# Editing a nanobody against a winged helix DNA-binding protein

The surface this nanobody covers is mostly helical, with a polar stretch of histidine, aspartate and two arginines beside a patch of largely nonpolar side chains. It belongs to a winged helix DNA-binding protein from Actinomycetes. Every complex described here is a computed model, and every outcome is a prediction drawn from such models rather than a measurement.

Target sequence: MSQERDPLTTELAHLVHQVADRLRAEFRRAAGRLELPVTQAALLARLEEPTPMRALAEVLSCDASHVTGIVDGLERRGLVERRAAPKDRRVKLVALTDEGRRRRAELAEIHRSYTASVFALPEEERRALRELLGRVAAGLDAAR

Starting nanobody: EVQLVESGGGLVQAGGSLRLSCVASGILFYFAILAWYRQPPGNERDWVATIDGSRTSYADSVKGRFTVSRDNAKNTLYLQMNSLEPEDTATYYCWDYDNEIWGQGTLVTVSS

Computed backbone of the complex, before any changes:
Amino acid sequence: MSQERDPLTTELAHLVHQVADRLRAEFRRAAGRLELPVTQAALLARLEEPTPMRALAEVLSCDASHVTGIVDGLERRGLVERRAAPKDRRVKLVALTDEGRRRRAELAEIHRSYTASVFALPEEERRALRELLGRVAAGLDAAR
Amino acid sequence: EVQLVESGGGLVQAGGSLRLSCVASGILFYFAILAWYRQPPGNERDWVATIDGSRTSYADSVKGRFTVSRDNAKNTLYLQMNSLEPEDTATYYCWDYDNEIWGQGTLVTVSS
Repeated sequence: MSQERDPLTTELAHLVHQVADRLRAEFRRAAGRLELPVTQAALLARLEEPTPMRALAEVLSCDASHVTGIVDGLERRGLVERRAAPKDRRVKLVALTDEGRRRRAELAEIHRSYTASVFALPEEERRALRELLGRVAAGLDAAR
Repeated sequence: EVQLVESGGGLVQAGGSLRLSCVASGILFYFAILAWYRQPPGNERDWVATIDGSRTSYADSVKGRFTVSRDNAKNTLYLQMNSLEPEDTATYYCWDYDNEIWGQGTLVTVSS
């Protein structure tokens, strides 16, 4: 059945895009508040523990060369550093500096405050939405 | 290093269609705000279209004829140009708002 014959699916897709656009815009605002390029802010937000470069590419769903440029920018700002992995000096891990941890926490707080209003619904409805979105996401993975 | 590379330009007859591409590297494409500009021969660079997430906007002169789109998996911005007119002749550039960087441009020539 084509999507053009299902107006509800079309409406849902539009609504998801609207919410996603708002979340994206709020993250950009949070990055801007900290004077960080949004791509660097996105990597900083995802860097929880020392991580190999190739693993970061997978997390961000982008090319390794793309990640290198982002890491270089963060390193120039003093927010991350490269370390040799303990068991293989040829493997470089990307880790937060103390300043990096502080800026990541700051970014998360600002972003959290901006996004709190996006899902300002009664708790029961928020849980139902989580359940429905989770089922949709699982179905996409199963359909491969 | 942020880099933008345009392609797809060429010679086309009036009324024809052409699709331009801009491949970006060094940015997280999903978050980017990107635009197409064009520079007619001997003139200043004019805004054509912007894409910001799923939202698009267009200059009045191209509205209804041009469509901007993106493929985040390929880090590629597109400009579909239909119903081309000789006045559309220009070098077309992509622009990244965050890094304030231009591509090298791709020439589109529309013959009458």

At the start, the binder's CDR1 loop supplies most of the packing: L28 lies against target T39 and L60, and F31 sits among target R24, F27, V38 and A42. Binder D52 in CDR2 and D98 in CDR3 form salt bridges with target R24 and R28, respectively. Each trial makes one edit to the current lead, the best design so far, and is judged against it.

## Trial 1: F to L at position 29

This CDR1 edit is predicted to be helpful, and L29 enters the current lead. Neither phenylalanine nor the smaller leucine makes steady contact with the target. The neighboring binder residue L28, however, gains a backbone hydrogen bond to target T39, so the edit may work indirectly, by letting the loop settle differently.

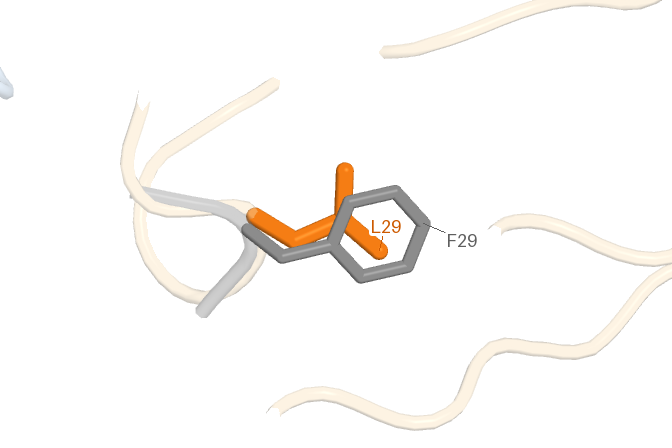
F to L at position 29, with the old side chain gray and the new one orange; target residues, blue in close-ups, are too distant to appear here. Throughout, dashed lines are the polar contacts of just the one model drawn; the text follows the consensus of the predictions, so the two can differ.

## Trial 2: A to T at position 32

The predicted effect is strongly negative. Binder A32 in CDR1 makes a backbone hydrogen bond to target R24, whereas the threonine variant cannot be placed reliably on the target. A branched side chain may fit poorly here, but there are no dependable new contacts to confirm that.

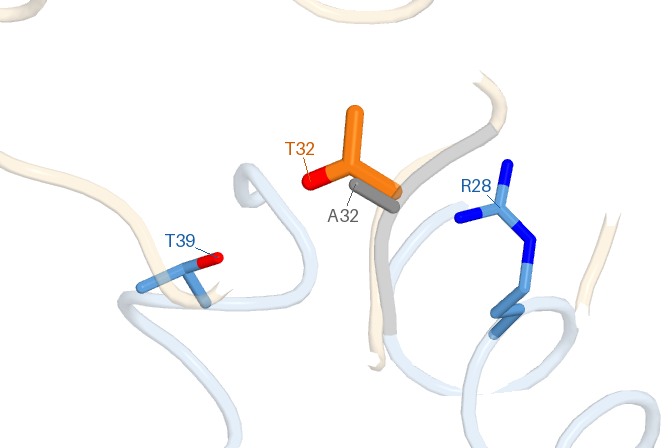
A to T at position 32, overlaid on the earlier design's pose, with target R28 and T39.

## Trial 3: S to G at position 54

Glycine at this CDR2 position is predicted to be harmful. Serine rests against target H17 and has both a side-chain and a backbone hydrogen bond to target D21. Glycine keeps only the backbone bond, so the lost side-chain contacts probably account for the decline.

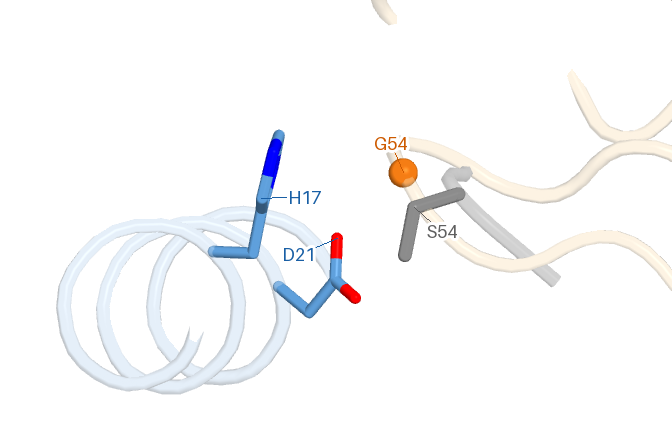
S to G at position 54, beside target H17 and D21.

## Trial 4: D to N at position 52

The edit is predicted to be very harmful. Binder D52 forms a salt bridge with target R24, and with asparagine the model finds no convincing arrangement of the complex. Asparagine is nearly the same shape but neutral, which suggests that the charge matters.

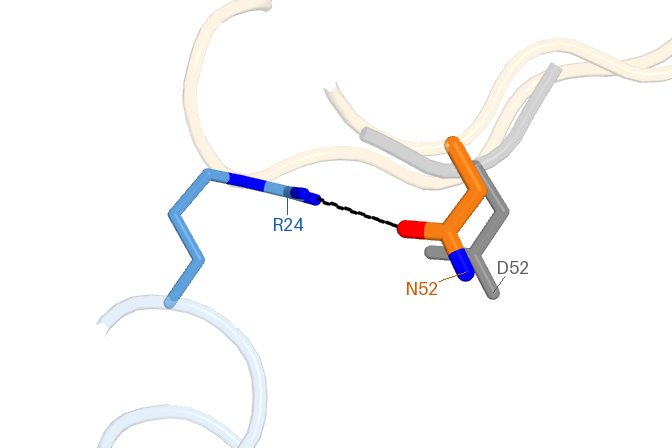
D to N at position 52, with target R24.

## Trial 5: Y to F at position 30

Removing this CDR1 hydroxyl has a negative predicted effect. Phenylalanine keeps both of tyrosine's interactions with target R24, the packing and the backbone hydrogen bond. The contacts therefore do not explain the difference.

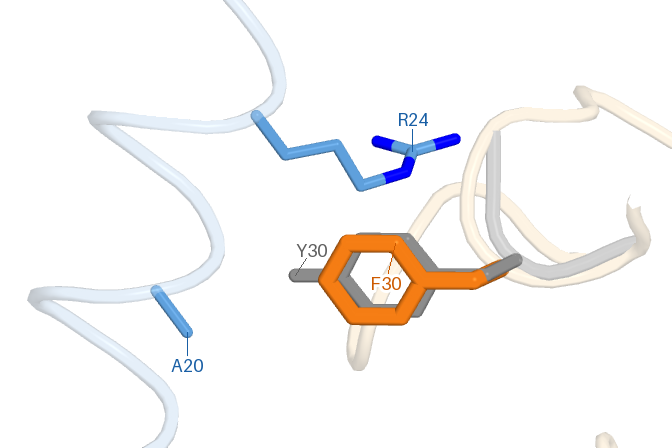
Y to F at position 30, near target A20 and R24.

## Trial 6: D to E at position 52

The prediction for glutamate is sharply negative. It preserves the charge that pairs aspartate with target R24, yet no reliable binding pose emerges. Taken with the asparagine result, this suggests that the site needs both a negative charge and aspartate's shorter reach.

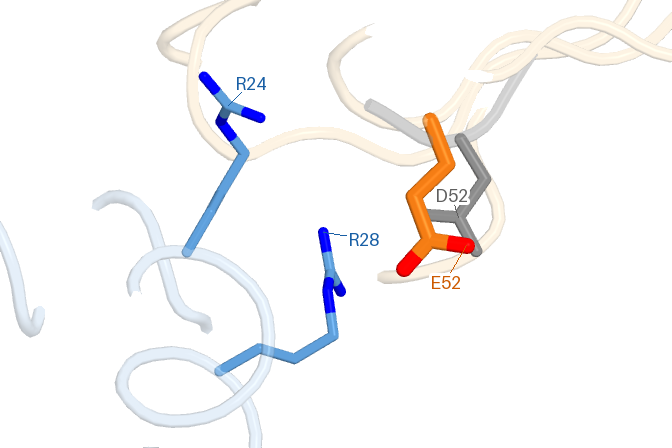
D to E at position 52, with target R24 and R28.

## Trial 7: L to R at position 28

Arginine here is predicted to do substantial harm. In the current lead, binder L28 nestles among target T39, L60, C62 and I70, while the variant has no dependable placement. Burying a long, charged side chain in this mostly nonpolar patch is probably too costly.

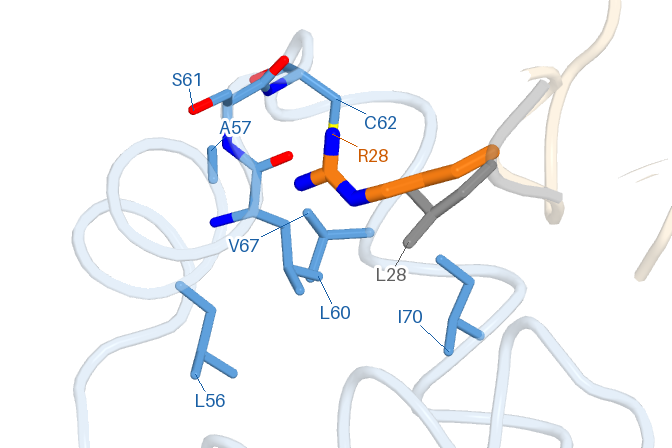
L to R at position 28, superimposed on the earlier pose, with target L56, A57, L60, S61, C62, V67 and I70.

## Trial 8: F to W at position 31

The predicted effect is positive, and W31 joins L29 in the current lead. Just before the edit, binder F31 contacts target F27, V38 and A42 and makes a backbone hydrogen bond to target R28. Tryptophan keeps these and adds packing and a backbone hydrogen bond with target R24. Its larger ring system plausibly fills the space between the helices more completely.

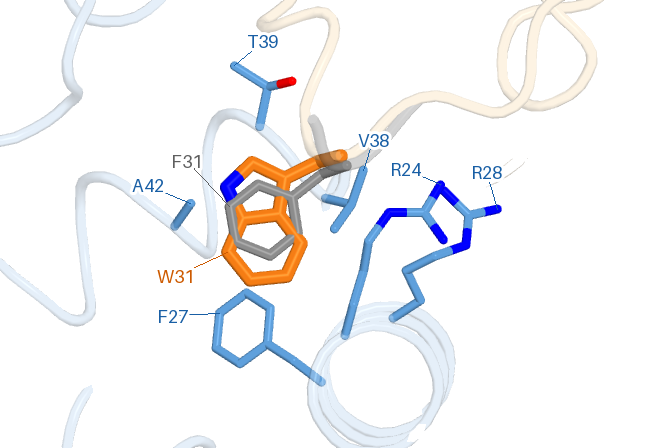
F to W at position 31, among target R24, F27, R28, V38, T39 and A42.

## Trial 9: Y to R at position 30

This edit is predicted to be severely harmful. Binder Y30 lies against target R24, and its replacement leaves the complex without a trustworthy pose. An aromatic ring is a good partner for arginine, whereas a second arginine would likely repel it.

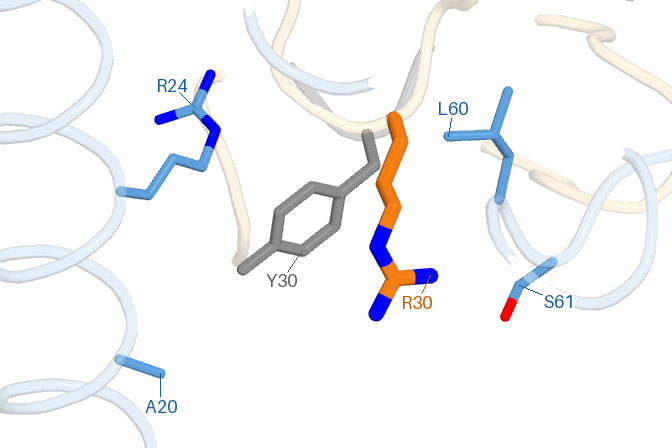
Y to R at position 30, placed on the earlier pose, with target A20, R24, L60 and S61.

## Trial 10: G to L at position 53

A large negative effect is predicted for this CDR2 edit. Glycine only grazes target D21 and R24, and the leucine variant cannot be positioned with confidence. There may be no room for a bulky side chain, or the loop may need backbone angles that glycine adopts more easily.

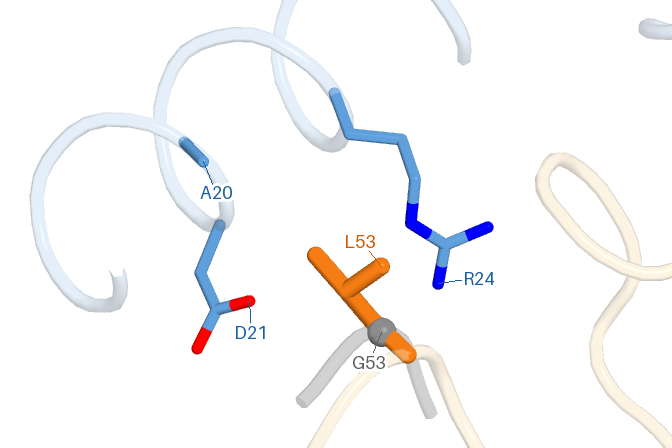
G to L at position 53, near target A20, D21 and R24.

## Trial 11: Y to D at position 30

Aspartate is predicted to be very harmful. Although an acid could in principle pair with target R24, it removes the ring that lies against that residue, and no credible pose results. With both charges faring far worse and phenylalanine costing less, the ring appears to matter more than charge.

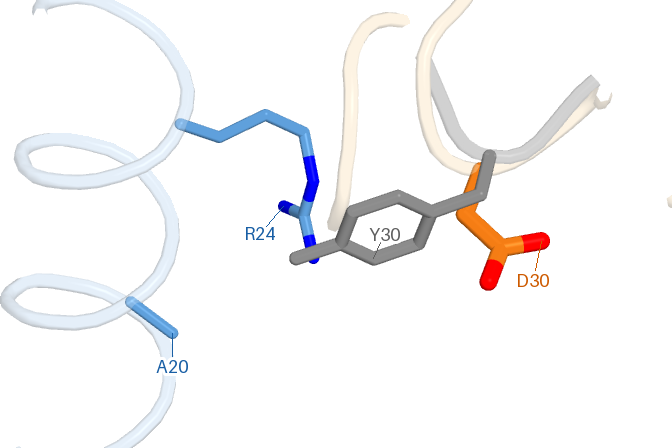
Y to D at position 30, with target A20 and R24.

## Trial 12: I to Q at position 27

The predicted effect of this CDR1 edit is heavily negative. Isoleucine makes only glancing contact with target T39, yet the glutamine variant has no settled placement. Direct contacts do not explain so large a loss; the nonpolar side chain may support the loop's shape.

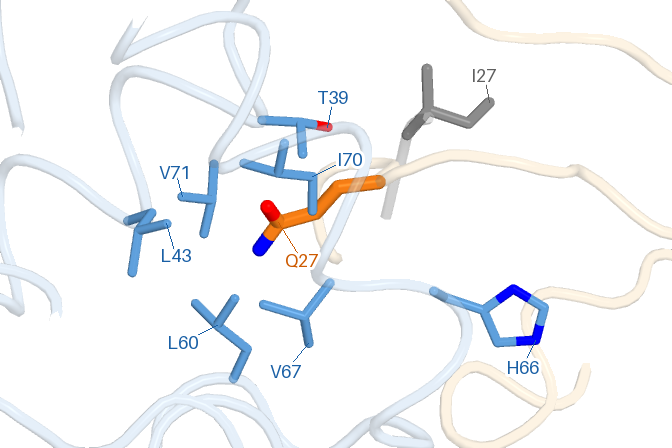
I to Q at position 27, overlaid on the earlier pose, with target T39, L43, L60, H66, V67, I70 and V71.

## Trial 13: A to E at position 32

Glutamate is predicted to be helpful, so the current lead now carries L29, W31 and E32. The backbone hydrogen bond to target R24 persists, and the new side chain adds a hydrogen bond to target T39. Glutamate probably reaches a partner that alanine cannot, without branching next to the backbone as threonine does.

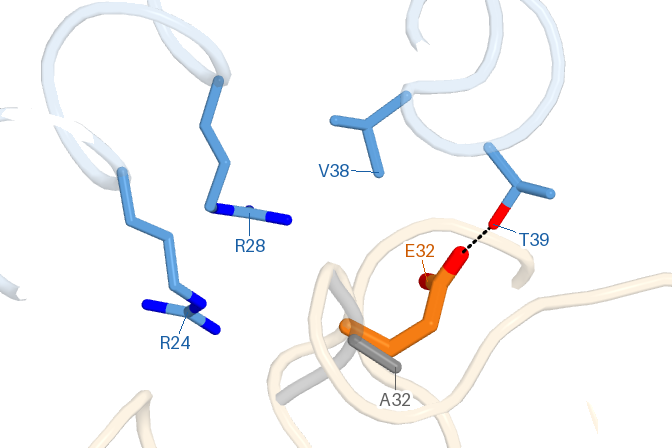
A to E at position 32, with target R24, R28, V38 and T39.

## Trial 14: S to E at position 54

Here the predicted effect is negative. Glutamate lies against target H17 and D21 and keeps the backbone hydrogen bond, but serine's side-chain bond to D21 is gone. Replacing a hydrogen-bond donor with an acid beside another acid is a likely cause.

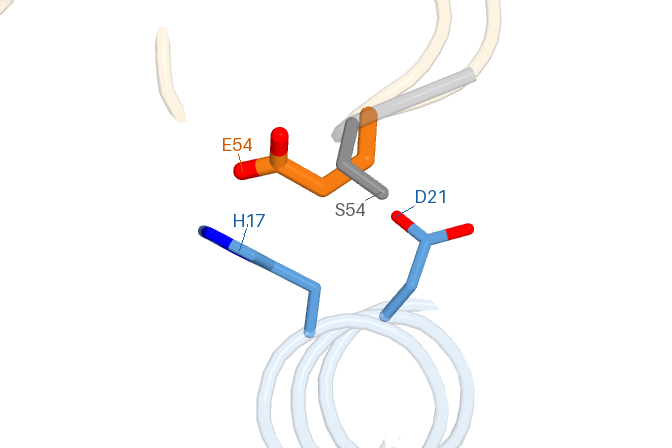
S to E at position 54, beside target H17 and D21.

## Trial 15: E to S at position 32

Serine is predicted to be highly harmful. Glutamate's hydrogen bonds to target R24 and T39 both disappear, leaving only faint contact with target R28 and T39. Binder framework residue R70 also ends up near the like-charged target R24. Serine seems too short to stand in for glutamate, and the interface may shift as a result.

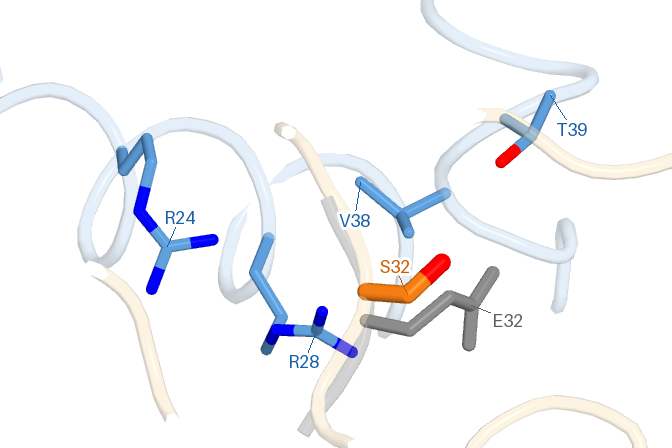
E to S at position 32, with target R24, R28, V38 and T39.

## Trial 16: S to Y at position 54

Tyrosine is predicted to be harmless but no real gain, so the current lead keeps S54. The side-chain hydrogen bond to target D21 is lost, while the backbone bond remains and the ring rests on target H17 and D21. That packing may offset the loss, which glycine cannot do, without the repulsion that glutamate would bring.

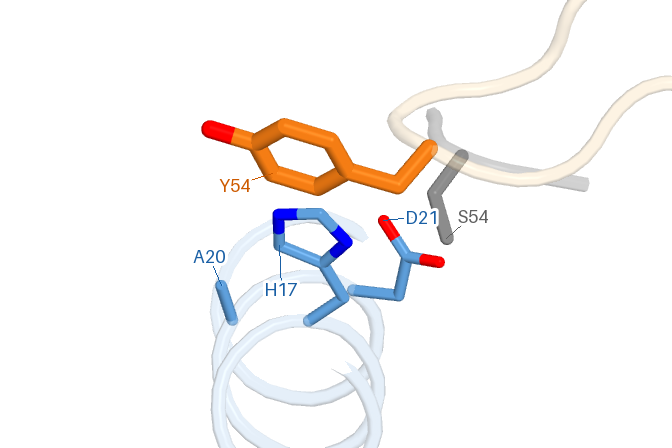
S to Y at position 54, near target H17, A20 and D21.

## Trial 17: I to Q at position 33

The predicted effect is strongly negative. Binder I33 in CDR1 presses against target R28, which glutamine scarcely contacts, and binder E32 loses its backbone hydrogen bond to target R24. A new salt bridge from binder D52 to target R28 does not make up for this. Isoleucine may brace the arginine and help keep the loop aligned.

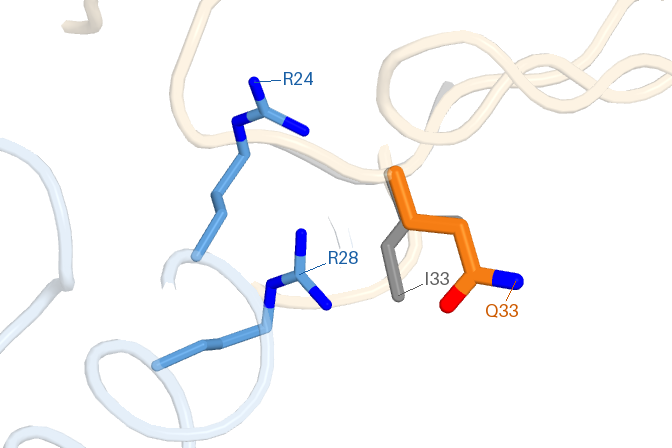
I to Q at position 33, with target R24 and R28.

## Trial 18: W to L at position 31

Leucine is predicted to be very harmful. It touches target V38 and T39 and retains the backbone bond to target R28, but gives up tryptophan's packing with target R24, F27 and A42. Elsewhere, binder Y30 leaves target R24 for the backbone of target L60, binder D98 picks up target P37 and V38, and binder A24 loses a backbone hydrogen bond to target H66. Such widespread changes suggest that the large ring anchors the whole pose.

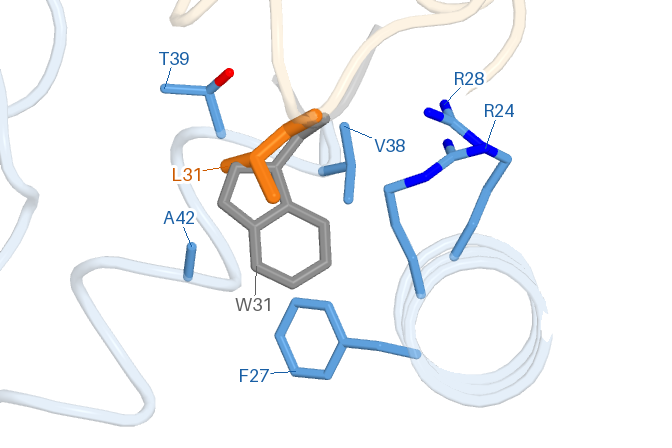
W to L at position 31, among target R24, F27, R28, V38, T39 and A42.

## The final design

The best design carries three edits: F to L at position 29, F to W at position 31 and A to E at position 32. Their combined predicted effect relative to the start is strongly positive, though the modelled interface is only moderately certain.

Final nanobody: EVQLVESGGGLVQAGGSLRLSCVASGILLYWEILAWYRQPPGNERDWVATIDGSRTSYADSVKGRFTVSRDNAKNTLYLQMNSLEPEDTATYYCWDYDNEIWGQGTLVTVSS

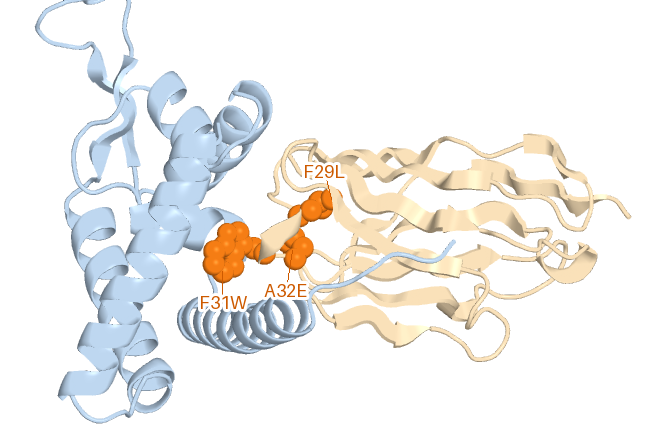
The final complex, with the target pale blue, the binder pale orange and the side chains that differ from the start as orange spheres.

## What this target wants from a binder

The predictions favor a CDR1 that covers the target's nonpolar patch. Binder position 28 suits leucine, against target T39, L60, C62 and I70. Position 31 suits a large aromatic, with tryptophan the best tried, against target R24, F27, V38 and A42. Isoleucine at 27 and leucine at 29 are preferred despite little direct contact.

Around the target's arginines, the models favor binder Y30 and D52 at target R24, binder I33 at target R28, and binder E32 reaching across to target T39. Binder position 54 accepts serine or tyrosine beside target H17 and D21. The final model also has salt bridges from binder R55 to target D21 and from binder D98 to target R28, and framework residues A24 and N75 meet target H66, but no trial tests those positions.

The predictions argue against arginine at binder position 28, charged residues at 30, glutamine at 27 or 33, leucine at 31 or 53, serine or threonine at 32, and glycine or glutamate at 54. Even conservative replacements of binder Y30 and D52 are predicted to be harmful.